Reshaping an antibody against an MmcQ/YjbR family protein

The surface this antibody Fv covers is mostly helical, with loops at its edges, and mixes hydrophobic side chains with acidic and basic ones. It belongs to an MmcQ/YjbR family DNA-binding protein from a Chloroflexota bacterium. Every structure and binding outcome here is a prediction, with no measured affinity behind it.

Target: MSPAGDPLADLPDDTLAGLFERLAKELTEVTAADSPKGTDYRRGDRIFAAVDGGAAEVRLDPEVAEAATRTSHTTISGRGPGWVRFEPPSVDTFALDRAGAWFLSAWRAAER

Starting antibody: VH: EVQLLESGGGLVQPGGSLRLSCAASGFDFRFYTMNWVRQAPGKGLEWVSSISYFGRYIYYADSLKGRFTISRDNSKNTLYLQMNSLRAEDTAVYYCARDDFLPRLIWGQGTLVTVSS VL: QSVLTQPPSASGTPGQRVTISCTGTSSNIGRGNYVSWYQQLPGTAPKLLIYGDNKRPSGVPNRFSGSKSGTSASLAISGLRSEDFADYYCGTINFETMRLVFGGGTRLEIK

Here is the predicted structure of the unmutated complex.
Amino acid sequence: MSPAGDPLADLPDDTLAGLFERLAKELTEVTAADSPKGTDYRRGDRIFAAVDGGAAEVRLDPEVAEAATRTSHTTISGRGPGWVRFEPPSVDTFALDRAGAWFLSAWRAAER
Amino acid sequence: EVQLLESGGGLVQPGGSLRLSCAASGFDFRFYTMNWVRQAPGKGLEWVSSISYFGRYIYYADSLKGRFTISRDNSKNTLYLQMNSLRAEDTAVYYCARDDFLPRLIWGQGTLVTVSS
Amino acid sequence: QSVLTQPPSASGTPGQRVTISCTGTSSNIGRGNYVSWYQQLPGTAPKLLIYGDNKRPSGVPNRFSGSKSGTSASLAISGLRSEDFADYYCGTINFETMRLVFGGGTRLEIK
Repeated sequence: MSPAGDPLADLPDDTLAGLFERLAKELTEVTAADSPKGTDYRRGDRIFAAVDGGAAEVRLDPEVAEAATRTSHTTISGRGPGWVRFEPPSVDTFALDRAGAWFLSAWRAAER
Repeated sequence: EVQLLESGGGLVQPGGSLRLSCAASGFDFRFYTMNWVRQAPGKGLEWVSSISYFGRYIYYADSLKGRFTISRDNSKNTLYLQMNSLRAEDTAVYYCARDDFLPRLIWGQGTLVTVSS
Repeated sequence: QSVLTQPPSASGTPGQRVTISCTGTSSNIGRGNYVSWYQQLPGTAPKLLIYGDNKRPSGVPNRFSGSKSGTSASLAISGLRSEDFADYYCGTINFETMRLVFGGGTRLEIK
């Protein structure tokens, strides 16, 4: 629960993995599973996001994915249609905001 | 059924302060970027400020930095705009808007702020 | 001046088609940033009309359509009706800076 502030208000500037872990805990339909290089996130039976070697990967609607690849350090992922890979050289405020917004967008898209 | 209801507008003298509120319902408020957008009489839409999911990331239009403060209380599903050192050019209808990062905005009905002697 | 440029006015007659332009730069529309369109009827709040360049939300008739090419986006309205008298705004977000920006608006007159 968020008191007067946000439970993520103290989120340190750290890793995309830490951000996804914290966001997943706020979402009741999400399960996390270890993978060889990091963590996969599912909504029900659908994998919608992952951390892979420190990079964030998310499955977006096609138009959102196309727009996302227009941002710095974001490329098409080999995971399949709609997947993008985000690998910023450093994790600043803009990187955390983008990755979190994409995680939430991917989670919404995975609702069937 | 998504609803955004702004309040707190009114008549205020130059140099004064005012706090706007926007009550949100029909969605999980915590997970959405929220915006204030204003419209001066007879003019177009001007983005004022954004606050990200959970409230972690905050952005302001360059001309307004330092006088206005955006905030949110996720336990009350409420967005705020604290406006200080108000000037005549701040006269506008202020809209609360939800963005789901596409972008696509869902708008409230607005609250009028009039700054006049 | 707005980063997104719209003509200040447009006009048409009932039943005709009108197109409203929204011209950005190589750093926003020209690099593929999504454009949304908002309709503002007189005395009312803006209402979402088009998102994702060309997608209509539920309840928006198919006579409204959006497109994007080069550094410009367009809103097309076919089968014009008197109720289409409104101001129309384009908007986009810069994902690098997370800033939202609007065009200056276009007043559509129905003659």

Antibody residues are marked VH or VL and numbered sequentially along each chain; unmarked residues belong to the target. Each design is compared with the reference, the best so far, which is initially the starting antibody.

1. VH Tyr53→Leu. This CDR-H2 tyrosine lies against Leu23, Asp97, Gly100, Ala101 and Leu104, and hydrogen-bonds to the backbone of Leu96 and Asp97. Predicted binding is sharply reduced. The variant cannot be placed reliably on the target, perhaps because leucine cannot cover the patch as a flat ring does.

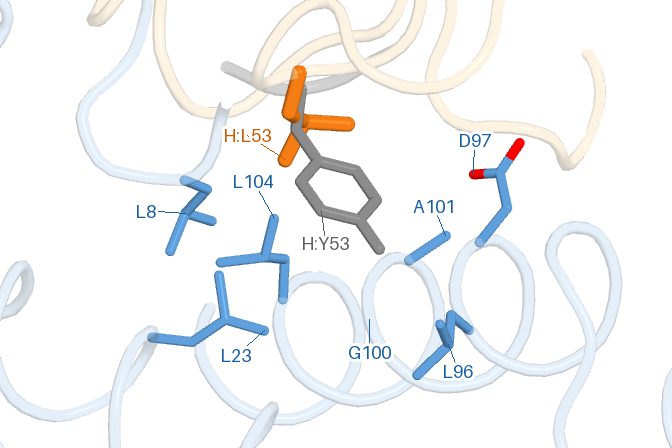
VH Tyr53→Leu, laid onto the earlier pose near Leu23, Asp97 and Leu104, with the old side chain gray, the new one orange and target residues blue. The close-ups each come from a single predicted structure, whose polar contacts are dashed; only those that persist from model to model count as bonds in the text.

2. VL Phe95→Leu. The CDR-L3 phenylalanine rests on Thr71, and its backbone hydrogen-bonds to Arg98. Computed binding goes up, making this the reference. Leucine keeps both interactions, so the contacts do not clearly explain the gain, though the ring seems dispensable.

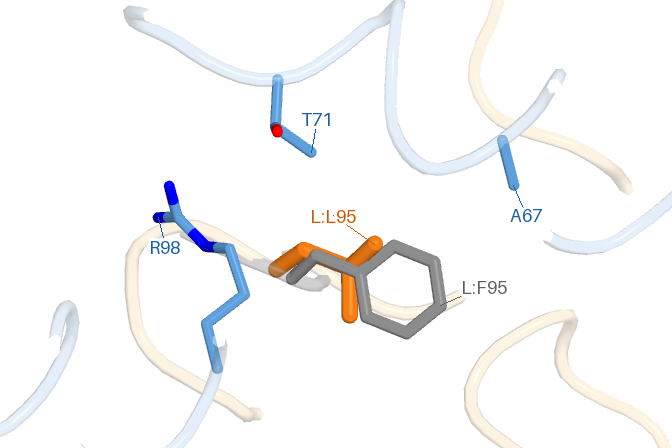
VL Phe95→Leu beside Ala67, Thr71 and Arg98.

3. VH Phe54→Val + VL Lys55→Arg. The phenylalanine touches Pro7, Leu8, Leu23 and Glu26, and the lysine meets Glu63. Predicted affinity is much lower. Arginine forms a salt bridge with Glu63, but valine makes no lasting contact. Lost hydrophobic coverage is the likelier cause, although neither change is tested alone.

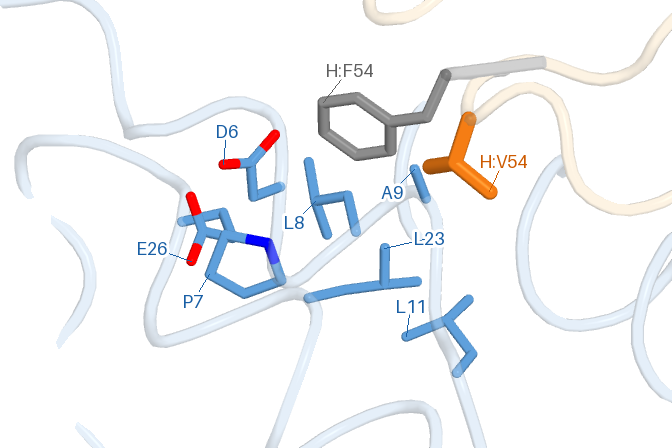
VH Phe54→Val near Pro7, Leu8, Leu23 and Glu26.

4. VH Phe31→Asn. In CDR-H1, this ring sits against Leu27, Leu104 and Trp107. Predicted binding is reduced. Asparagine gives up those contacts, leaving a backbone hydrogen bond to Arg108. A small polar group is probably a poor cover for such a greasy patch.

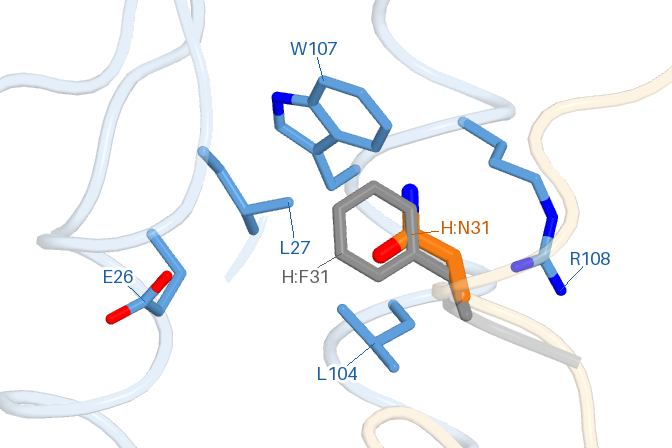
VH Phe31→Asn near Leu27, Leu104, Trp107 and Arg108.

5. VH Tyr57→Leu + VL Asp53→Asn. The tyrosine spans Thr93, Leu96 and Asp97, while the aspartate has no consistent partner. Computed binding goes down steeply. No dependable pose emerges; the missing ring is a natural suspect, but removing a charge could also matter.

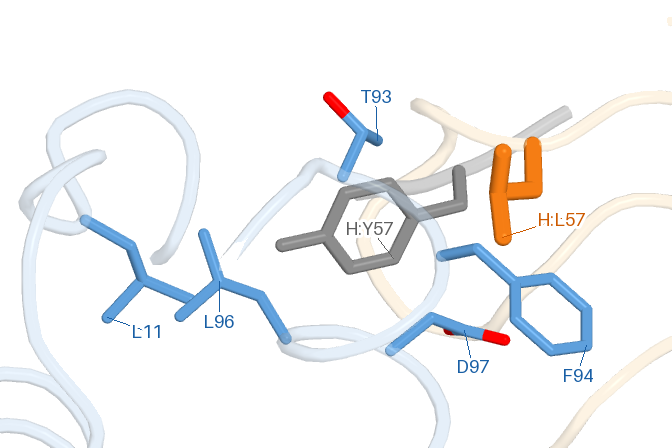
VH Tyr57→Leu near Thr93, Leu96 and Asp97.

6. VH Tyr59→Ile + VL Asn33→Glu. The tyrosine contacts Phe94 and Asp97 and hydrogen-bonds to the latter; the asparagine only grazes Arg70. The pair gives far lower predicted affinity. Neither replacement holds on to the target, and the antibody shifts. Isoleucine offers neither ring nor hydroxyl, which plausibly loosens this edge.

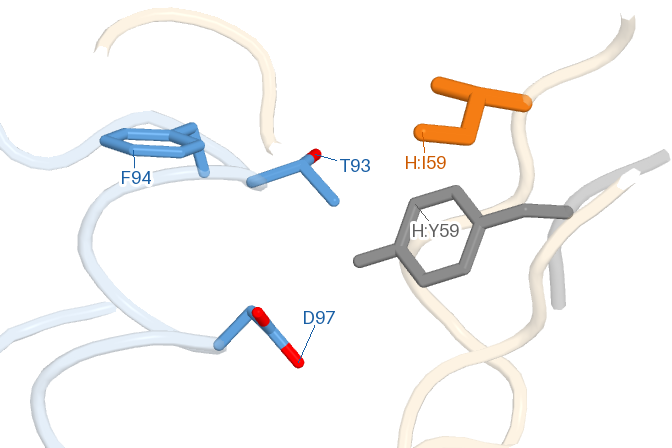
VH Tyr59→Ile near Thr93, Phe94 and Asp97.

7. VH Arg56→Glu + VH Leu102→Phe. The arginine lies along Leu8 and forms hydrogen bonds involving Ser2 and Leu8, while the CDR-H3 leucine touches Glu63. Predicted binding is greatly reduced. With no trustworthy pose, the cause is uncertain: glutamate may be repelled by the target's acidic N-terminal stretch, or phenylalanine may crowd its site.

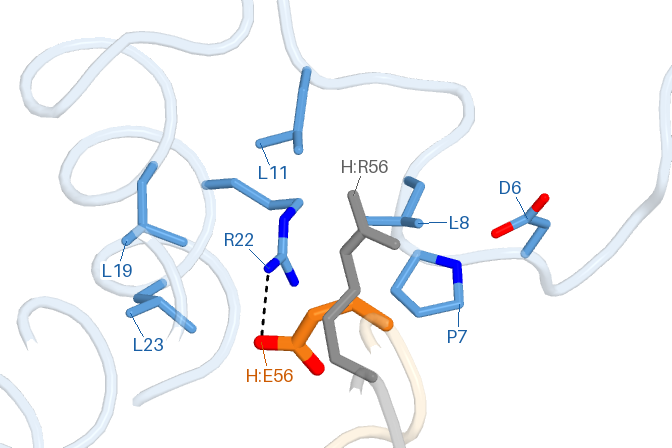
VH Arg56→Glu near Asp6, Leu8, Leu19 and Arg22.

8. VH Pro103→Tyr + VL Glu96→Asp. The proline has no regular contact, whereas the glutamate hydrogen-bonds to Ser72 and pairs with Arg98. Predicted binding is improved, and both changes enter the reference. Tyrosine merely brushes Ala67, and aspartate only skims Ser72 and Phe94. Elsewhere, VH Phe31 gains Arg108, VH Phe54 gains Leu104 and VH Phe101 gains Ser105, so the benefit may come from how the whole Fv settles.

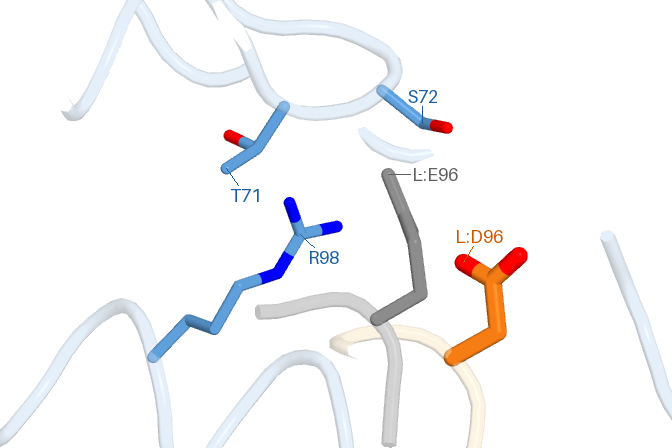
VL Glu96→Asp beside Thr71, Ser72 and Arg98.

9. VL Tyr51→His + VL Asp96→Glu. The framework tyrosine hydrogen-bonds to Glu63, and the aspartate lightly touches Ser72 and Phe94. Computed binding goes down a long way. Glutamate regains a hydrogen bond to Ser72, but the shorter histidine hardly reaches Glu63, and VL Lys55 loses its salt bridge there. A weaker hold on Glu63 may be responsible, though the changes cannot be separated.

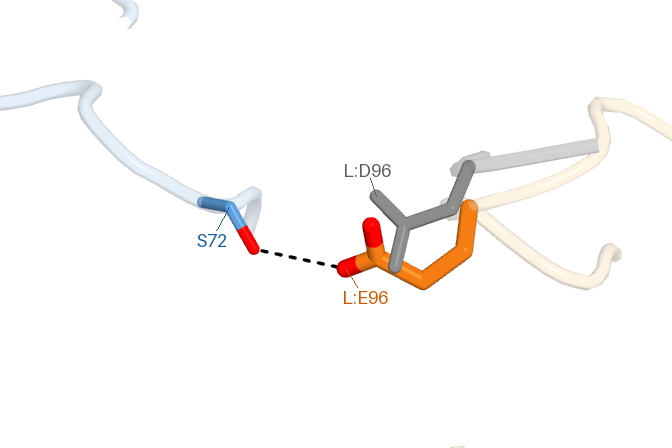
VL Asp96→Glu beside Ser72.

10. VL Tyr34→Asn + VL Lys55→Arg. The CDR-L1 tyrosine leans on Ala67 and Arg70, and the lysine forms salt bridges with Glu63 and Glu66. Predicted affinity is much lower. Arginine preserves those bridges, while asparagine hydrogen-bonds to the Ala67 backbone but leaves Arg70. Losing the ring may be costly, yet arginine, also present in design 3, cannot be cleared.

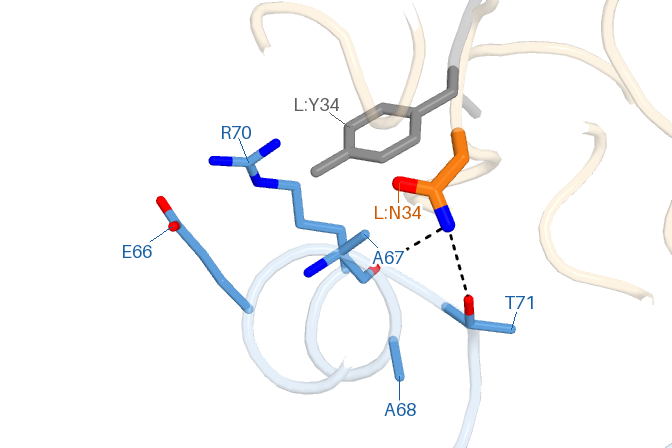
VL Tyr34→Asn near Glu66, Ala67 and Arg70.

11. VH Ser52→Val + VH Tyr57→Leu. The serine is at the fringe of Asp97, and the tyrosine covers Thr93, Leu96 and Asp97. The result is a large reduction in predicted binding. Valine stays marginal, leucine misses Leu96, and VH Tyr53 loses its hydrogen bond to that residue's backbone. Together with design 5, this suggests that the ring helps seat CDR-H2.

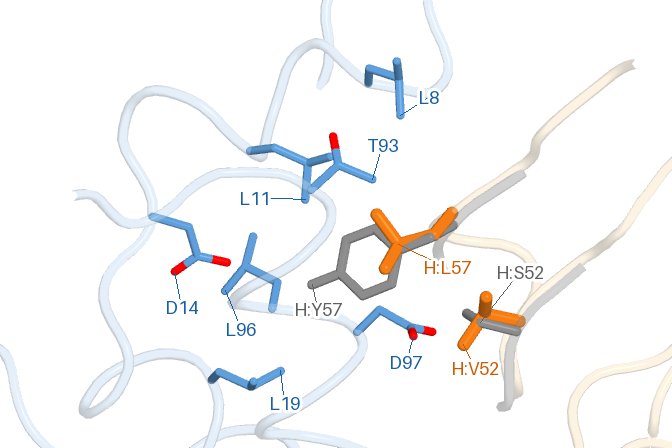
VH Ser52→Val + VH Tyr57→Leu near Thr93, Leu96 and Asp97.

12. VH Ser52→Gly + VL Tyr34→Ile. The serine grazes Asp97, and the tyrosine rests against Ala67 and Arg70. Computed binding goes down. Isoleucine keeps both partners, but glycine has none, and VH Tyr59 draws back from Asp97. A floppier CDR-H2 or a poorer fit without the ring could each account for this.

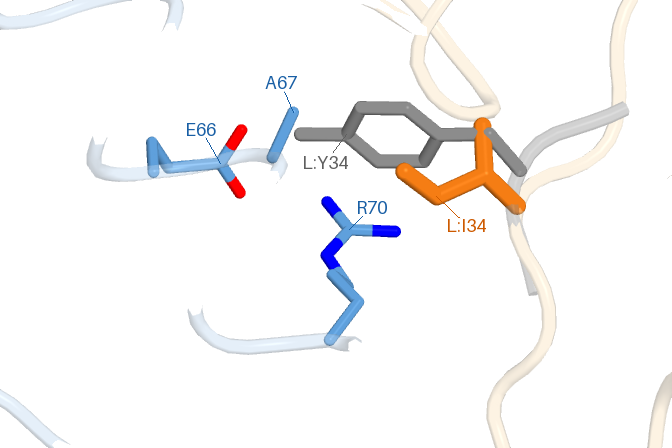
VL Tyr34→Ile near Glu66, Ala67 and Arg70.

13. VH Tyr53→Leu + VH Tyr57→Leu. Between them, these rings cover Leu23 and the helix from Thr93 to Leu104. Predicted affinity is lower. VH Leu53 retains only Ala101, VH Leu57 touches Thr93, Phe94 and Asp97, and VH Tyr59 loses its hydrogen bond to Asp97. Reduced coverage fits the loss, though not why it is milder than in designs 1, 5 and 11.

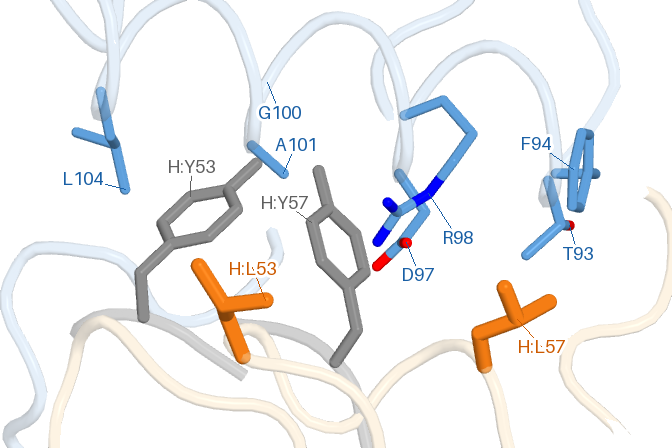
VH Tyr53→Leu + VH Tyr57→Leu near Thr93, Phe94, Asp97 and Ala101.

14. VH Tyr53→Phe + VL Gly32→Tyr. The tyrosine occupies the patch around Leu23, Gly100 and Leu104 and hydrogen-bonds to the Leu96 backbone; the glycine's backbone bonds to Arg70. Predicted binding is improved, so this pair is carried forward. Phenylalanine covers the same patch without the hydrogen bond, suggesting that the ring matters more than the hydroxyl. VL Tyr32 adds contact with Thr71 and Ser72, and either change could supply the gain.

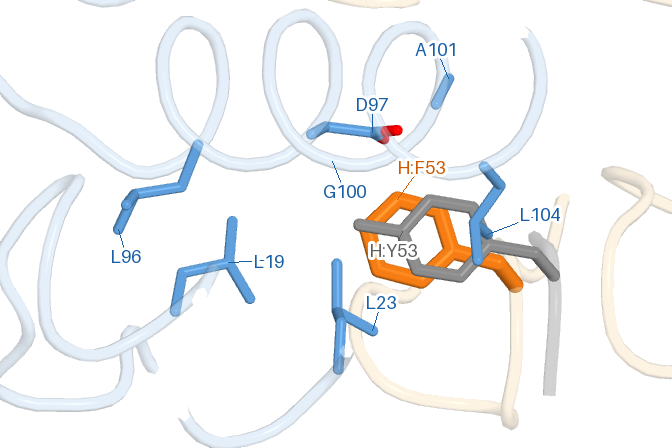
VH Tyr53→Phe among Leu23, Asp97, Gly100, Ala101 and Leu104.

15. VH Phe101→Met. This CDR-H3 ring touches Val64, Ala101 and Ser105. Predicted binding is essentially unchanged, and the reference stays. Methionine keeps those neighbors and also reaches Trp102, so hydrophobic bulk seems sufficient here.

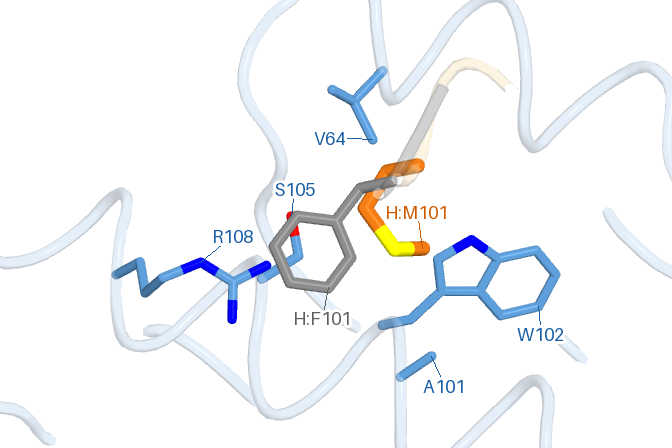
VH Phe101→Met near Val64, Ala101, Trp102 and Ser105.

16. VH Arg56→Tyr + VL Tyr32→Asn. The arginine now pairs with Asp14 and touches Leu19, but sits close to the like-charged Arg22; the tyrosine covers Thr71 and Ser72. Computed binding holds about level, and neither change is kept. VH Tyr56 lies against Leu19, Arg22 and Leu23, while VL Asn32 contacts Arg70 and bonds to it through its backbone. New contacts and relief from repulsion may offset what is lost.

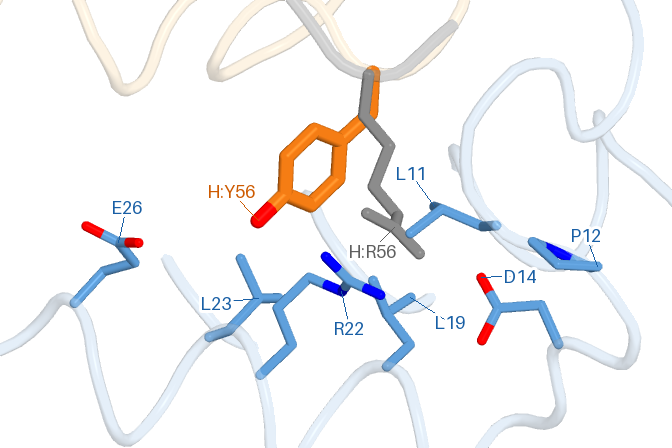
VH Arg56→Tyr near Asp14, Leu19, Arg22 and Leu23.

17. VL Tyr32→Gly + VL Thr97→Gln. The tyrosine sits on Thr71 and Ser72, and the threonine just reaches Phe94. Predicted affinity is lower. Glutamine remains equally peripheral, while glycine leaves only a faint contact with Arg70. A side chain at VL 32 probably helps, although the glutamine may share the blame.

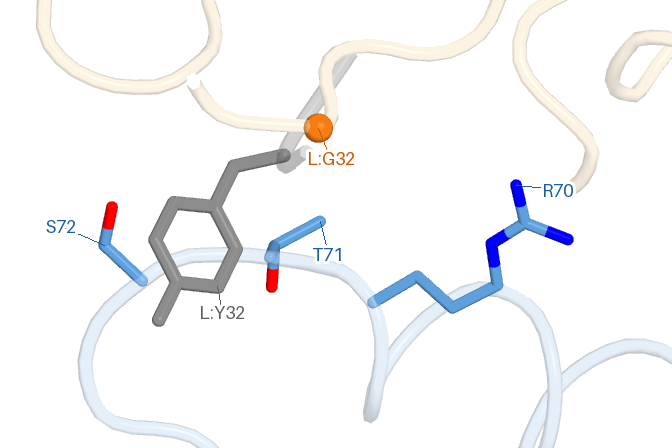
VL Tyr32→Gly near Arg70, Thr71 and Ser72.

The best overall is design 14, with a confidently modelled interface and much higher predicted affinity than the start. It carries VH Tyr53→Phe + VH Pro103→Tyr + VL Gly32→Tyr + VL Phe95→Leu + VL Glu96→Asp.

Final antibody: VH: EVQLLESGGGLVQPGGSLRLSCAASGFDFRFYTMNWVRQAPGKGLEWVSSISFFGRYIYYADSLKGRFTISRDNSKNTLYLQMNSLRAEDTAVYYCARDDFLYRLIWGQGTLVTVSS VL: QSVLTQPPSASGTPGQRVTISCTGTSSNIGRYNYVSWYQQLPGTAPKLLIYGDNKRPSGVPNRFSGSKSGTSASLAISGLRSEDFADYYCGTINLDTMRLVFGGGTRLEIK

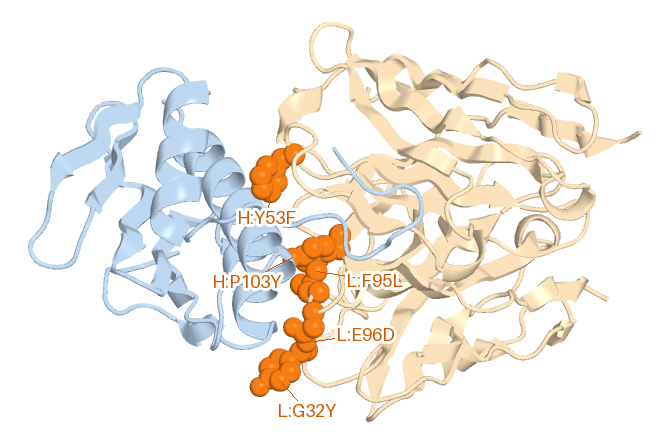
The final complex, with the target pale blue, the antibody pale orange and side chains that differ from the start as orange spheres.

On the VH side, the predictions favor broad aromatic coverage of this target. VH Phe31 covers Leu27, Leu104 and Trp107, a ring at VH 53 spans Leu23, Gly100, Ala101 and Leu104, and VH Phe54 sits alongside. VH Tyr57 and VH Tyr59 hold the stretch from Thr93 to Asp97, with a hydroxyl bonding to Asp97. There is more latitude at VH 101, which accepts phenylalanine or methionine, and apparently at VH 56, where tyrosine can stand in for arginine.

On the VL side, they favor polar partners for the charged residues: VL Tyr51 and VL Lys55 for Glu63 and Glu66, and VL Asp53 and VL Asp96 for Arg70 and Arg98. Around Ala67 to Ser72, the preferred combination is VL Tyr34, leucine over phenylalanine at VL 95, and a side chain rather than glycine at VL 32.

What the predictions discourage is replacing the CDR-H1 and CDR-H2 rings with aliphatic or small polar residues, most directly at VH 31 and VH 53. Glutamate at VH 56, arginine at VL 55 and replacements for VH Ser52, VL Tyr34 or VL Tyr51 also warrant caution, though that evidence comes only from paired changes.